Trp30, a large aromatic residue in a loop, is the landmark of this site on the target, the bacterial pilus assembly protein HicB. The site also includes short strands and a helix rich in glutamate.

Target sequence: MKAQDQYLRFVRWEDADQLYVGYCPDLFPWGGVCHGATEEEAYRQLCKLVAEEVEELQREGKELPQPTTRAMREAVPA

Starting minibinder, 79 residues: NDGLSDSELFEIFRALKRTVVPLFQASKSPENRARYAEFVREGANDAKEVLANPNSKLSEADKALAIKMIAEVDAALAQ

Co-folded model of the target and the binder:
Amino acid sequence: MKAQDQYLRFVRWEDADQLYVGYCPDLFPWGGVCHGATEEEAYRQLCKLVAEEVEELQREGKELPQPTTRAMREAVPA
Amino acid sequence: NDGLSDSELFEIFRALKRTVVPLFQASKSPENRARYAEFVREGANDAKEVLANPNSKLSEADKALAIKMIAEVDAALAQ
Repeated sequence: MKAQDQYLRFVRWEDADQLYVGYCPDLFPWGGVCHGATEEEAYRQLCKLVAEEVEELQREGKELPQPTTRAMREAVPA
Repeated sequence: NDGLSDSELFEIFRALKRTVVPLFQASKSPENRARYAEFVREGANDAKEVLANPNSKLSEADKALAIKMIAEVDAALAQ
């Protein structure tokens, strides 16, 4: 298991650009970070980008973010 | 500046350049291009404020890289 395997990663269709956009909120909280013409291409690019980011953080001796993003939405606000 | 350190602002800007600039370059939607450019410019503006602060604790190496990245972002967004 690689360190980045703990982070939720997903791709979504962006209708305005007619492409898929990749996301990894724990590492890139601002939004989309890569793209592809197909879900598979976007996801492949996303996994590559995530691996590179984790490697960079580790090379710099920085602590990795906690994997707190949830795939399932729970509607129980306090 | 949302209470983030100078190093955190630098890292966010570096990541925005690596991620959002390619999205801007791939986007054909004027609305999305404007939104992506806004994100990158906000990060660049935060980096500029860090560079302008004489009391900043950002390393000299990271300051030099930030200057270079600001120029590269300006060039990329002009396309």

All structures and changes in binding here come from computation, not measurement. Each step makes one mutation in the working design, the best binder so far. Mutated residues are the binder's, and the partners they touch are the target's.

## Step 1: Asn32 to Gly

Asn32, in the binder's second helix, hydrogen-bonds to Glu14 and Asp17. Is binding gained or reduced with Gly?

Prediction: Reduced. The model finds no reliable bound arrangement, probably because glycine has no side chain to make those bonds.

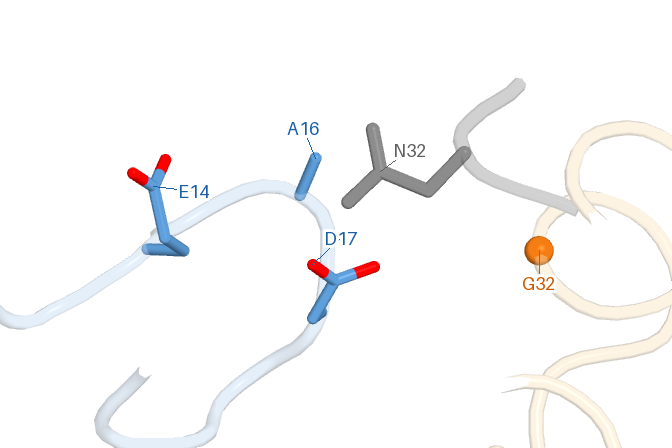
Asn32 to Gly, with the old side chain gray, the new residue orange, and target Glu14, Ala16 and Asp17 blue. The close-ups each come from a single predicted structure, whose polar contacts are dashed; only those that persist from model to model count as bonds in the text.

## Step 2: Leu23 to Tyr

Leu23, in the first helix, nestles against Val21 and the stretch from Gly32 to His35. Does Tyr weaken or strengthen the modelled grip?

Prediction: It weakens it, leaving the binder's placement uncertain. This largely nonpolar patch may not accommodate a bigger, hydroxyl-tipped ring.

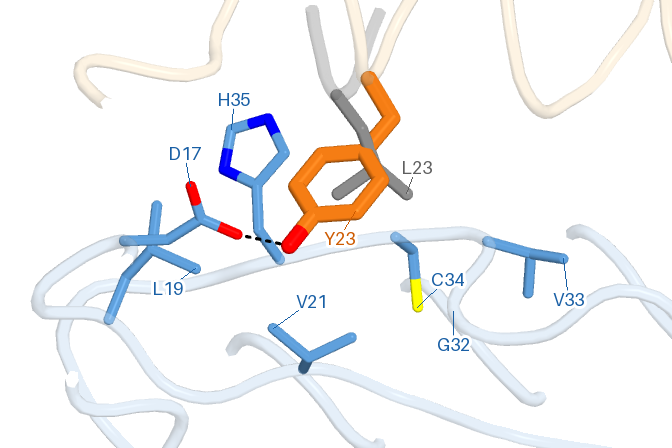
Leu23 to Tyr beside target Val21 and Gly32 through His35.

## Step 3: Thr19 to Ile

Thr19, in the first helix, rests against Val33 and Leu49. Does Ile tighten or loosen the computed complex?

Prediction: It loosens it, and no dependable pose emerges. Although both partners are hydrophobic, threonine's small size or its hydroxyl may matter.

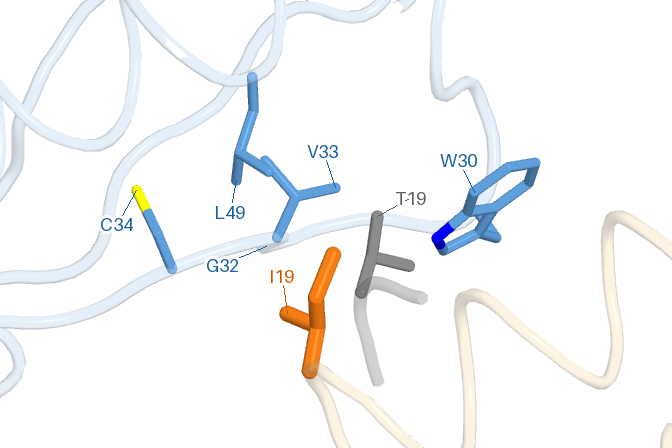
Thr19 to Ile near target Trp30, Val33 and Leu49.

## Step 4: Ala26 to Asp

Ala26 touches His35 from the end of the first helix. Does Asp improve predicted binding?

Prediction: No, it is a regression. The binder's position becomes unclear, perhaps because this contact suits a small nonpolar group.

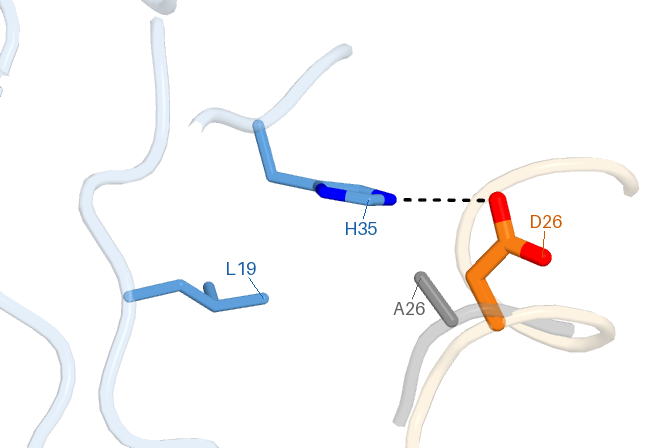
Ala26 to Asp beside target Leu19 and His35.

## Step 5: Thr19 to Trp

Imagine Trp replacing Thr19 against Val33 and Leu49. How would the expected affinity compare?

Prediction: Lower than the working design's, with no trustworthy pose. Like Ile, Trp adds bulk and removes the hydroxyl, and either change could be responsible.

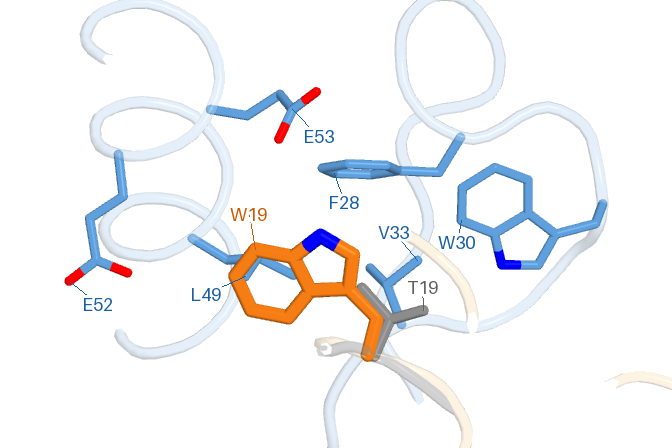
Thr19 to Trp, overlaid on the working design's pose, near target Phe28, Trp30, Val33 and Leu49.

## Step 6: Lys28 to Arg

Lys28, in the loop after the first helix, hydrogen-bonds through its backbone to Asp17. What would you expect from Arg?

Prediction: Roughly unchanged binding, so Lys stays. Arg makes the same backbone bond, which presumably depends little on the side chain.

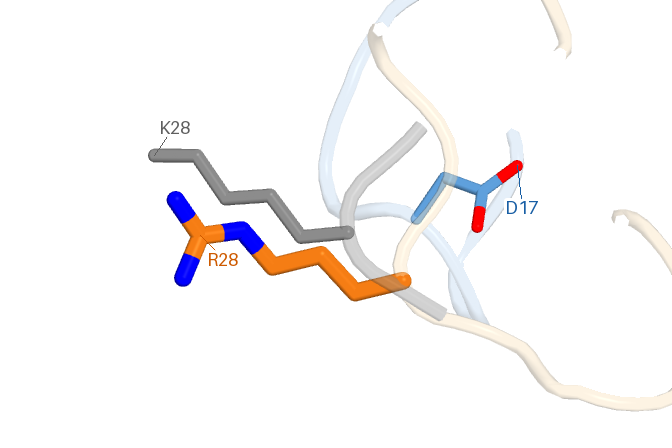
Lys28 to Arg beside target Asp17.

## Step 7: Thr19 to Val

Is predicted binding gained or reduced when Val takes the place of Thr19 against Val33 and Leu49?

Prediction: Reduced, again without a reliable pose. Valine nearly matches threonine in shape, so the missing hydroxyl is the likeliest common cause of all three losses. The contacts so far show no target partner for that hydroxyl, however.

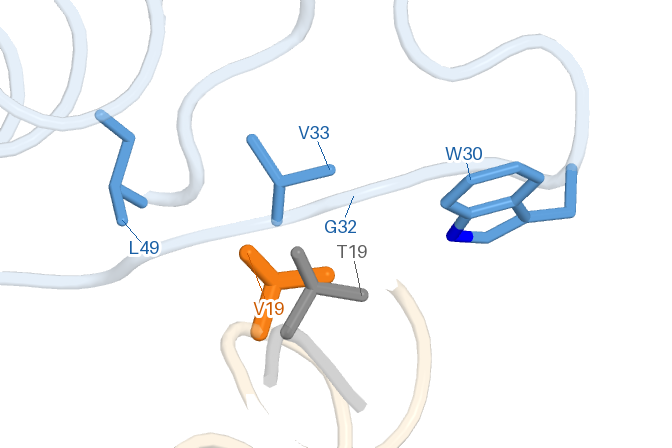
Thr19 to Val near target Trp30, Val33 and Leu49.

## Step 8: Ala26 to Ser

Ala26 leans on His35. Does Ser weaken or strengthen the modelled grip?

Prediction: It weakens it, and the model cannot place the binder with certainty. Ser and Asp are both more polar than alanine and less favorable in a helix, which may explain both results.

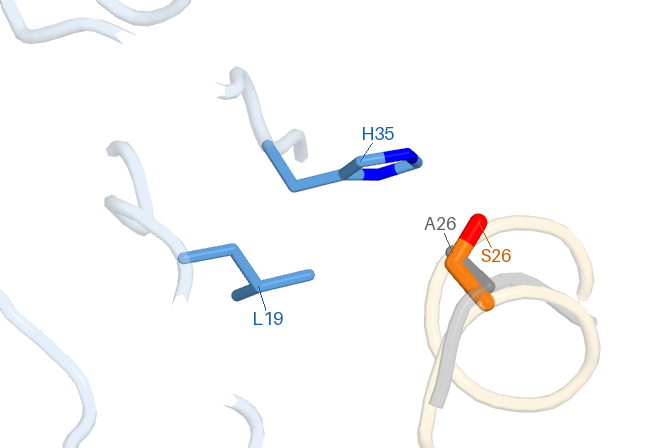
Ala26 to Ser beside target Leu19 and His35.

## Step 9: Ser29 to Asp

Ser29, in the loop, touches Ala16 and bonds through its backbone to Asp17. Does Asp tighten or loosen the computed complex?

Prediction: Neither, so Ser stays. Both contacts persist, and a new salt bridge from binder Arg18 to target Glu56 brings no evident benefit.

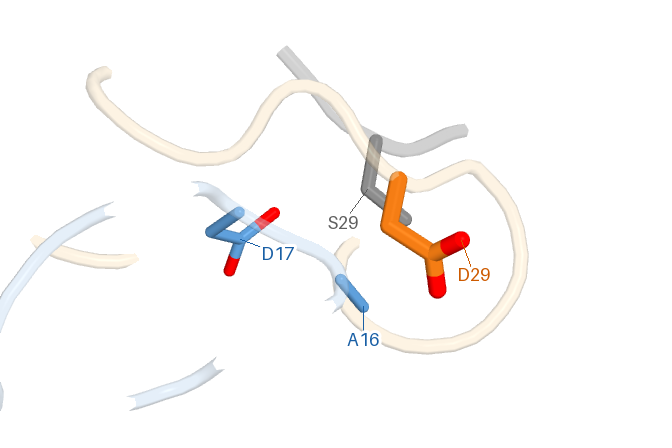
Ser29 to Asp beside target Ala16 and Asp17.

## Step 10: Asn32 to Phe

Asn32 lies against Asp17 and hydrogen-bonds to it and to Glu14. Does Phe improve predicted binding?

Prediction: No, it is a setback, with no convincing bound structure. A phenyl ring cannot replace the amide's hydrogen bonds, which probably accounts for the loss.

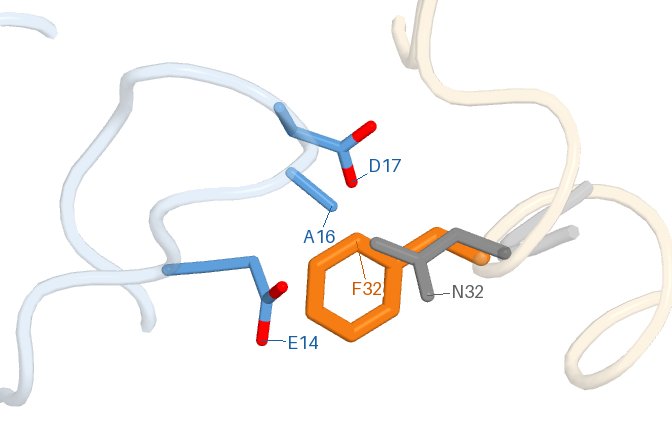
Asn32 to Phe, overlaid on the working design's pose, near target Glu14, Ala16 and Asp17.

## Step 11: Glu11 to Ser

Glu11, in the first helix, forms a salt bridge with Lys62 and lies near the like-charged Glu60. Imagine Ser here: how would the expected affinity compare?

Prediction: Higher, and Ser11 joins the working design. It hydrogen-bonds to Lys62, and relief from repulsion by Glu60 seems to outweigh the lost bridge.

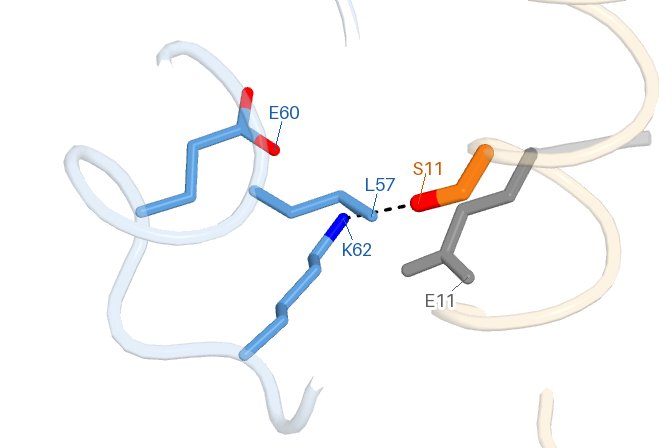
Glu11 to Ser near target Leu57, Glu60 and Lys62.

## Step 12: Asn32 to Tyr

What would you expect if Tyr replaced Asn32, the hydrogen-bond partner of Glu14 and Asp17?

Prediction: Weaker binding. Tyr touches Ala16 and bonds to neither acid. As with Gly and Phe, losing the compact amide appears costly.

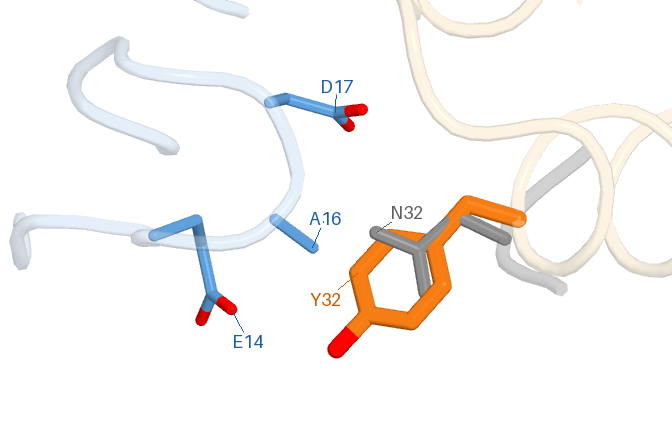
Asn32 to Tyr near target Glu14, Ala16 and Asp17.

## Step 13: Arg14 to Lys

Arg14, in the first helix, lies along Glu56, forms salt bridges with it and Glu60, and sits near the positive Lys62. Is predicted binding gained or reduced with Lys?

Prediction: Neither, so Arg stays. Lys keeps both bridges, suggesting that charge matters more here than shape.

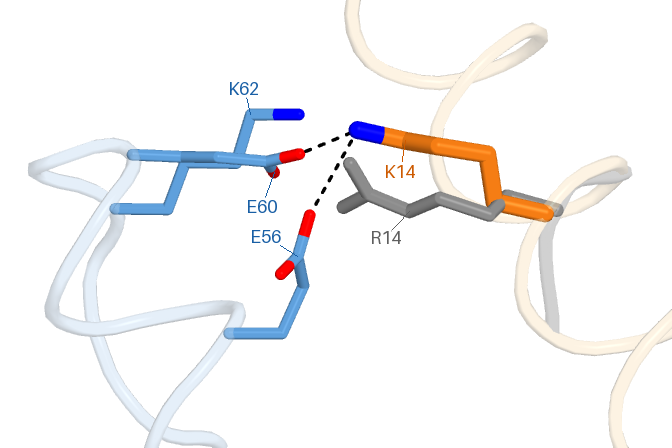
Arg14 to Lys near target Glu56, Glu60 and Lys62.

## Step 14: Glu8 to Asp

Glu8, in the first helix, has no lasting contact with the target. Does Asp weaken or strengthen the modelled grip?

Prediction: It strengthens it, and Asp8 is kept. The shorter acid forms a salt bridge with Lys62, perhaps steadying that lysine, which no longer sits close to binder Arg14. The binder also gains hydrogen bonds from its Ser7 backbone to Lys62 and from its Ser11 to Glu60.

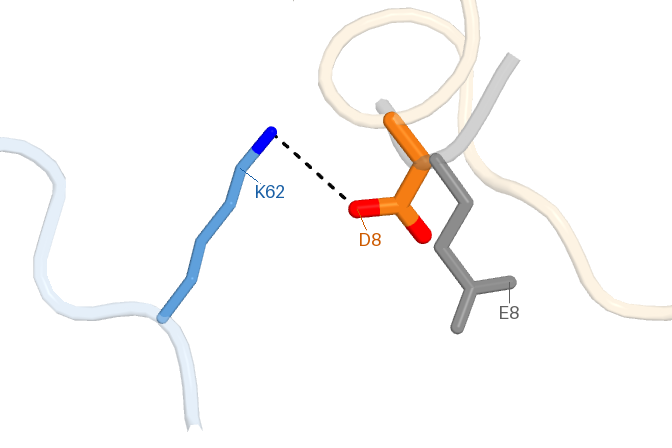
Glu8 to Asp beside target Lys62.

## Step 15: Leu16 to Lys

Leu16, in the first helix, rests on Trp30. Does Lys tighten or loosen the computed complex?

Prediction: It tightens it, and Lys16 is carried forward. Lys still contacts Trp30, and binder Thr19 gains a hydrogen bond to that residue. Lysine may suit the spot because its carbon chain can cover the ring while its charged tip stays hydrated.

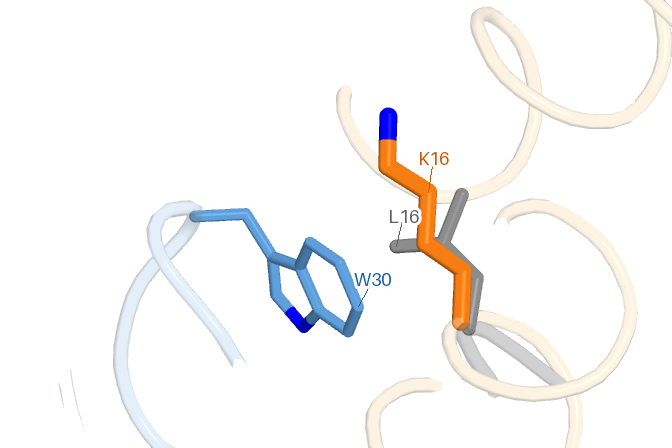
Leu16 to Lys beside target Trp30.

## Step 16: Ser29 to Asp

Ser29 still touches Ala16 and bonds through its backbone to Asp17. Does Asp improve predicted binding in the updated working design?

Prediction: No, it is neither better nor worse, and Ser stays. Both contacts again survive, suggesting that neither needs serine's hydroxyl.

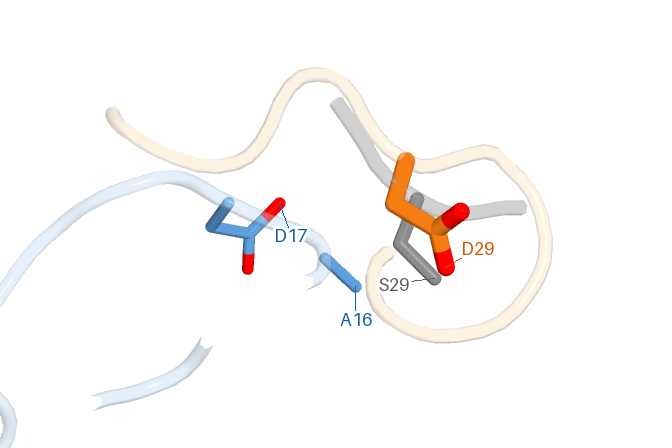
Ser29 to Asp beside target Ala16 and Asp17.

## Step 17: Val20 to Gln

Val20, in the first helix, touches Trp30. Imagine Gln in its place: how would the expected affinity compare?

Prediction: Higher, and Gln20 is kept. It preserves the Trp30 contact and hydrogen-bonds to the backbone of Gly32, a plausible benefit of a longer, polar side chain. Binder Arg18 also gains a salt bridge to Glu56, though that bridge brings no clear gain in step 9.

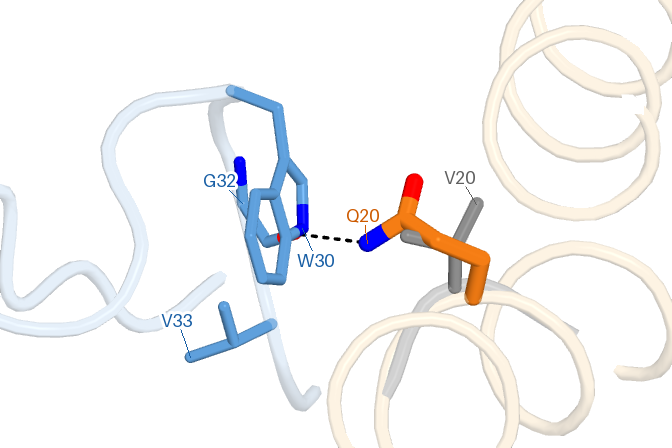
Val20 to Gln near target Trp30, Gly32 and Val33.

## What the predictions favor

The best design combines Glu8 to Asp, Glu11 to Ser, Leu16 to Lys and Val20 to Gln. It is predicted to bind far better than the start, with a confidently modelled interface.

Final sequence: NDGLSDSDLFSIFRAKKRTQVPLFQASKSPENRARYAEFVREGANDAKEVLANPNSKLSEADKALAIKMIAEVDAALAQ

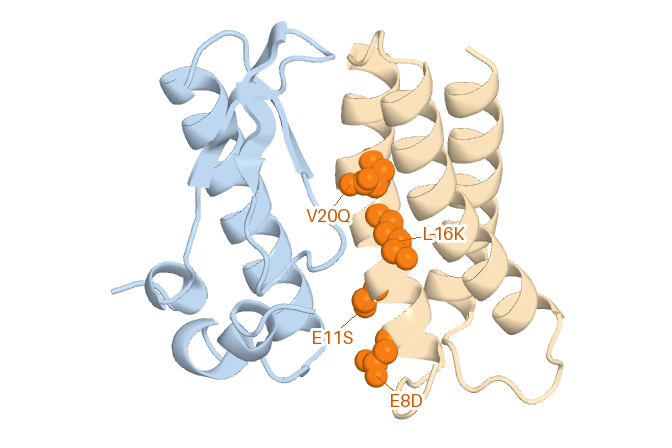
The final complex, with the target pale blue, the binder pale orange and the mutated side chains as orange spheres.

Facing the target's acidic helix and Lys62, the predictions favor a short acid at binder position 8, a small neutral polar residue at 11 and a positive charge at 14. Binder Arg18, never varied, adds salt bridges to Glu53 and Glu56.

Around target Trp30, they favor side chains that combine packing with polarity: Lys16, Thr19 and Gln20. Against the strands, they favor the nonpolar Leu23 and the small Ala26. The binder's Asn32 serves target Glu14 and Asp17, while loop positions 28 and 29 bond through their backbones and tolerate the substitutions tried.

The predictions advise against Glu at 11, hydrophobic replacements at 19, Tyr at 23, polar residues at 26, and glycine or aromatic rings at 32.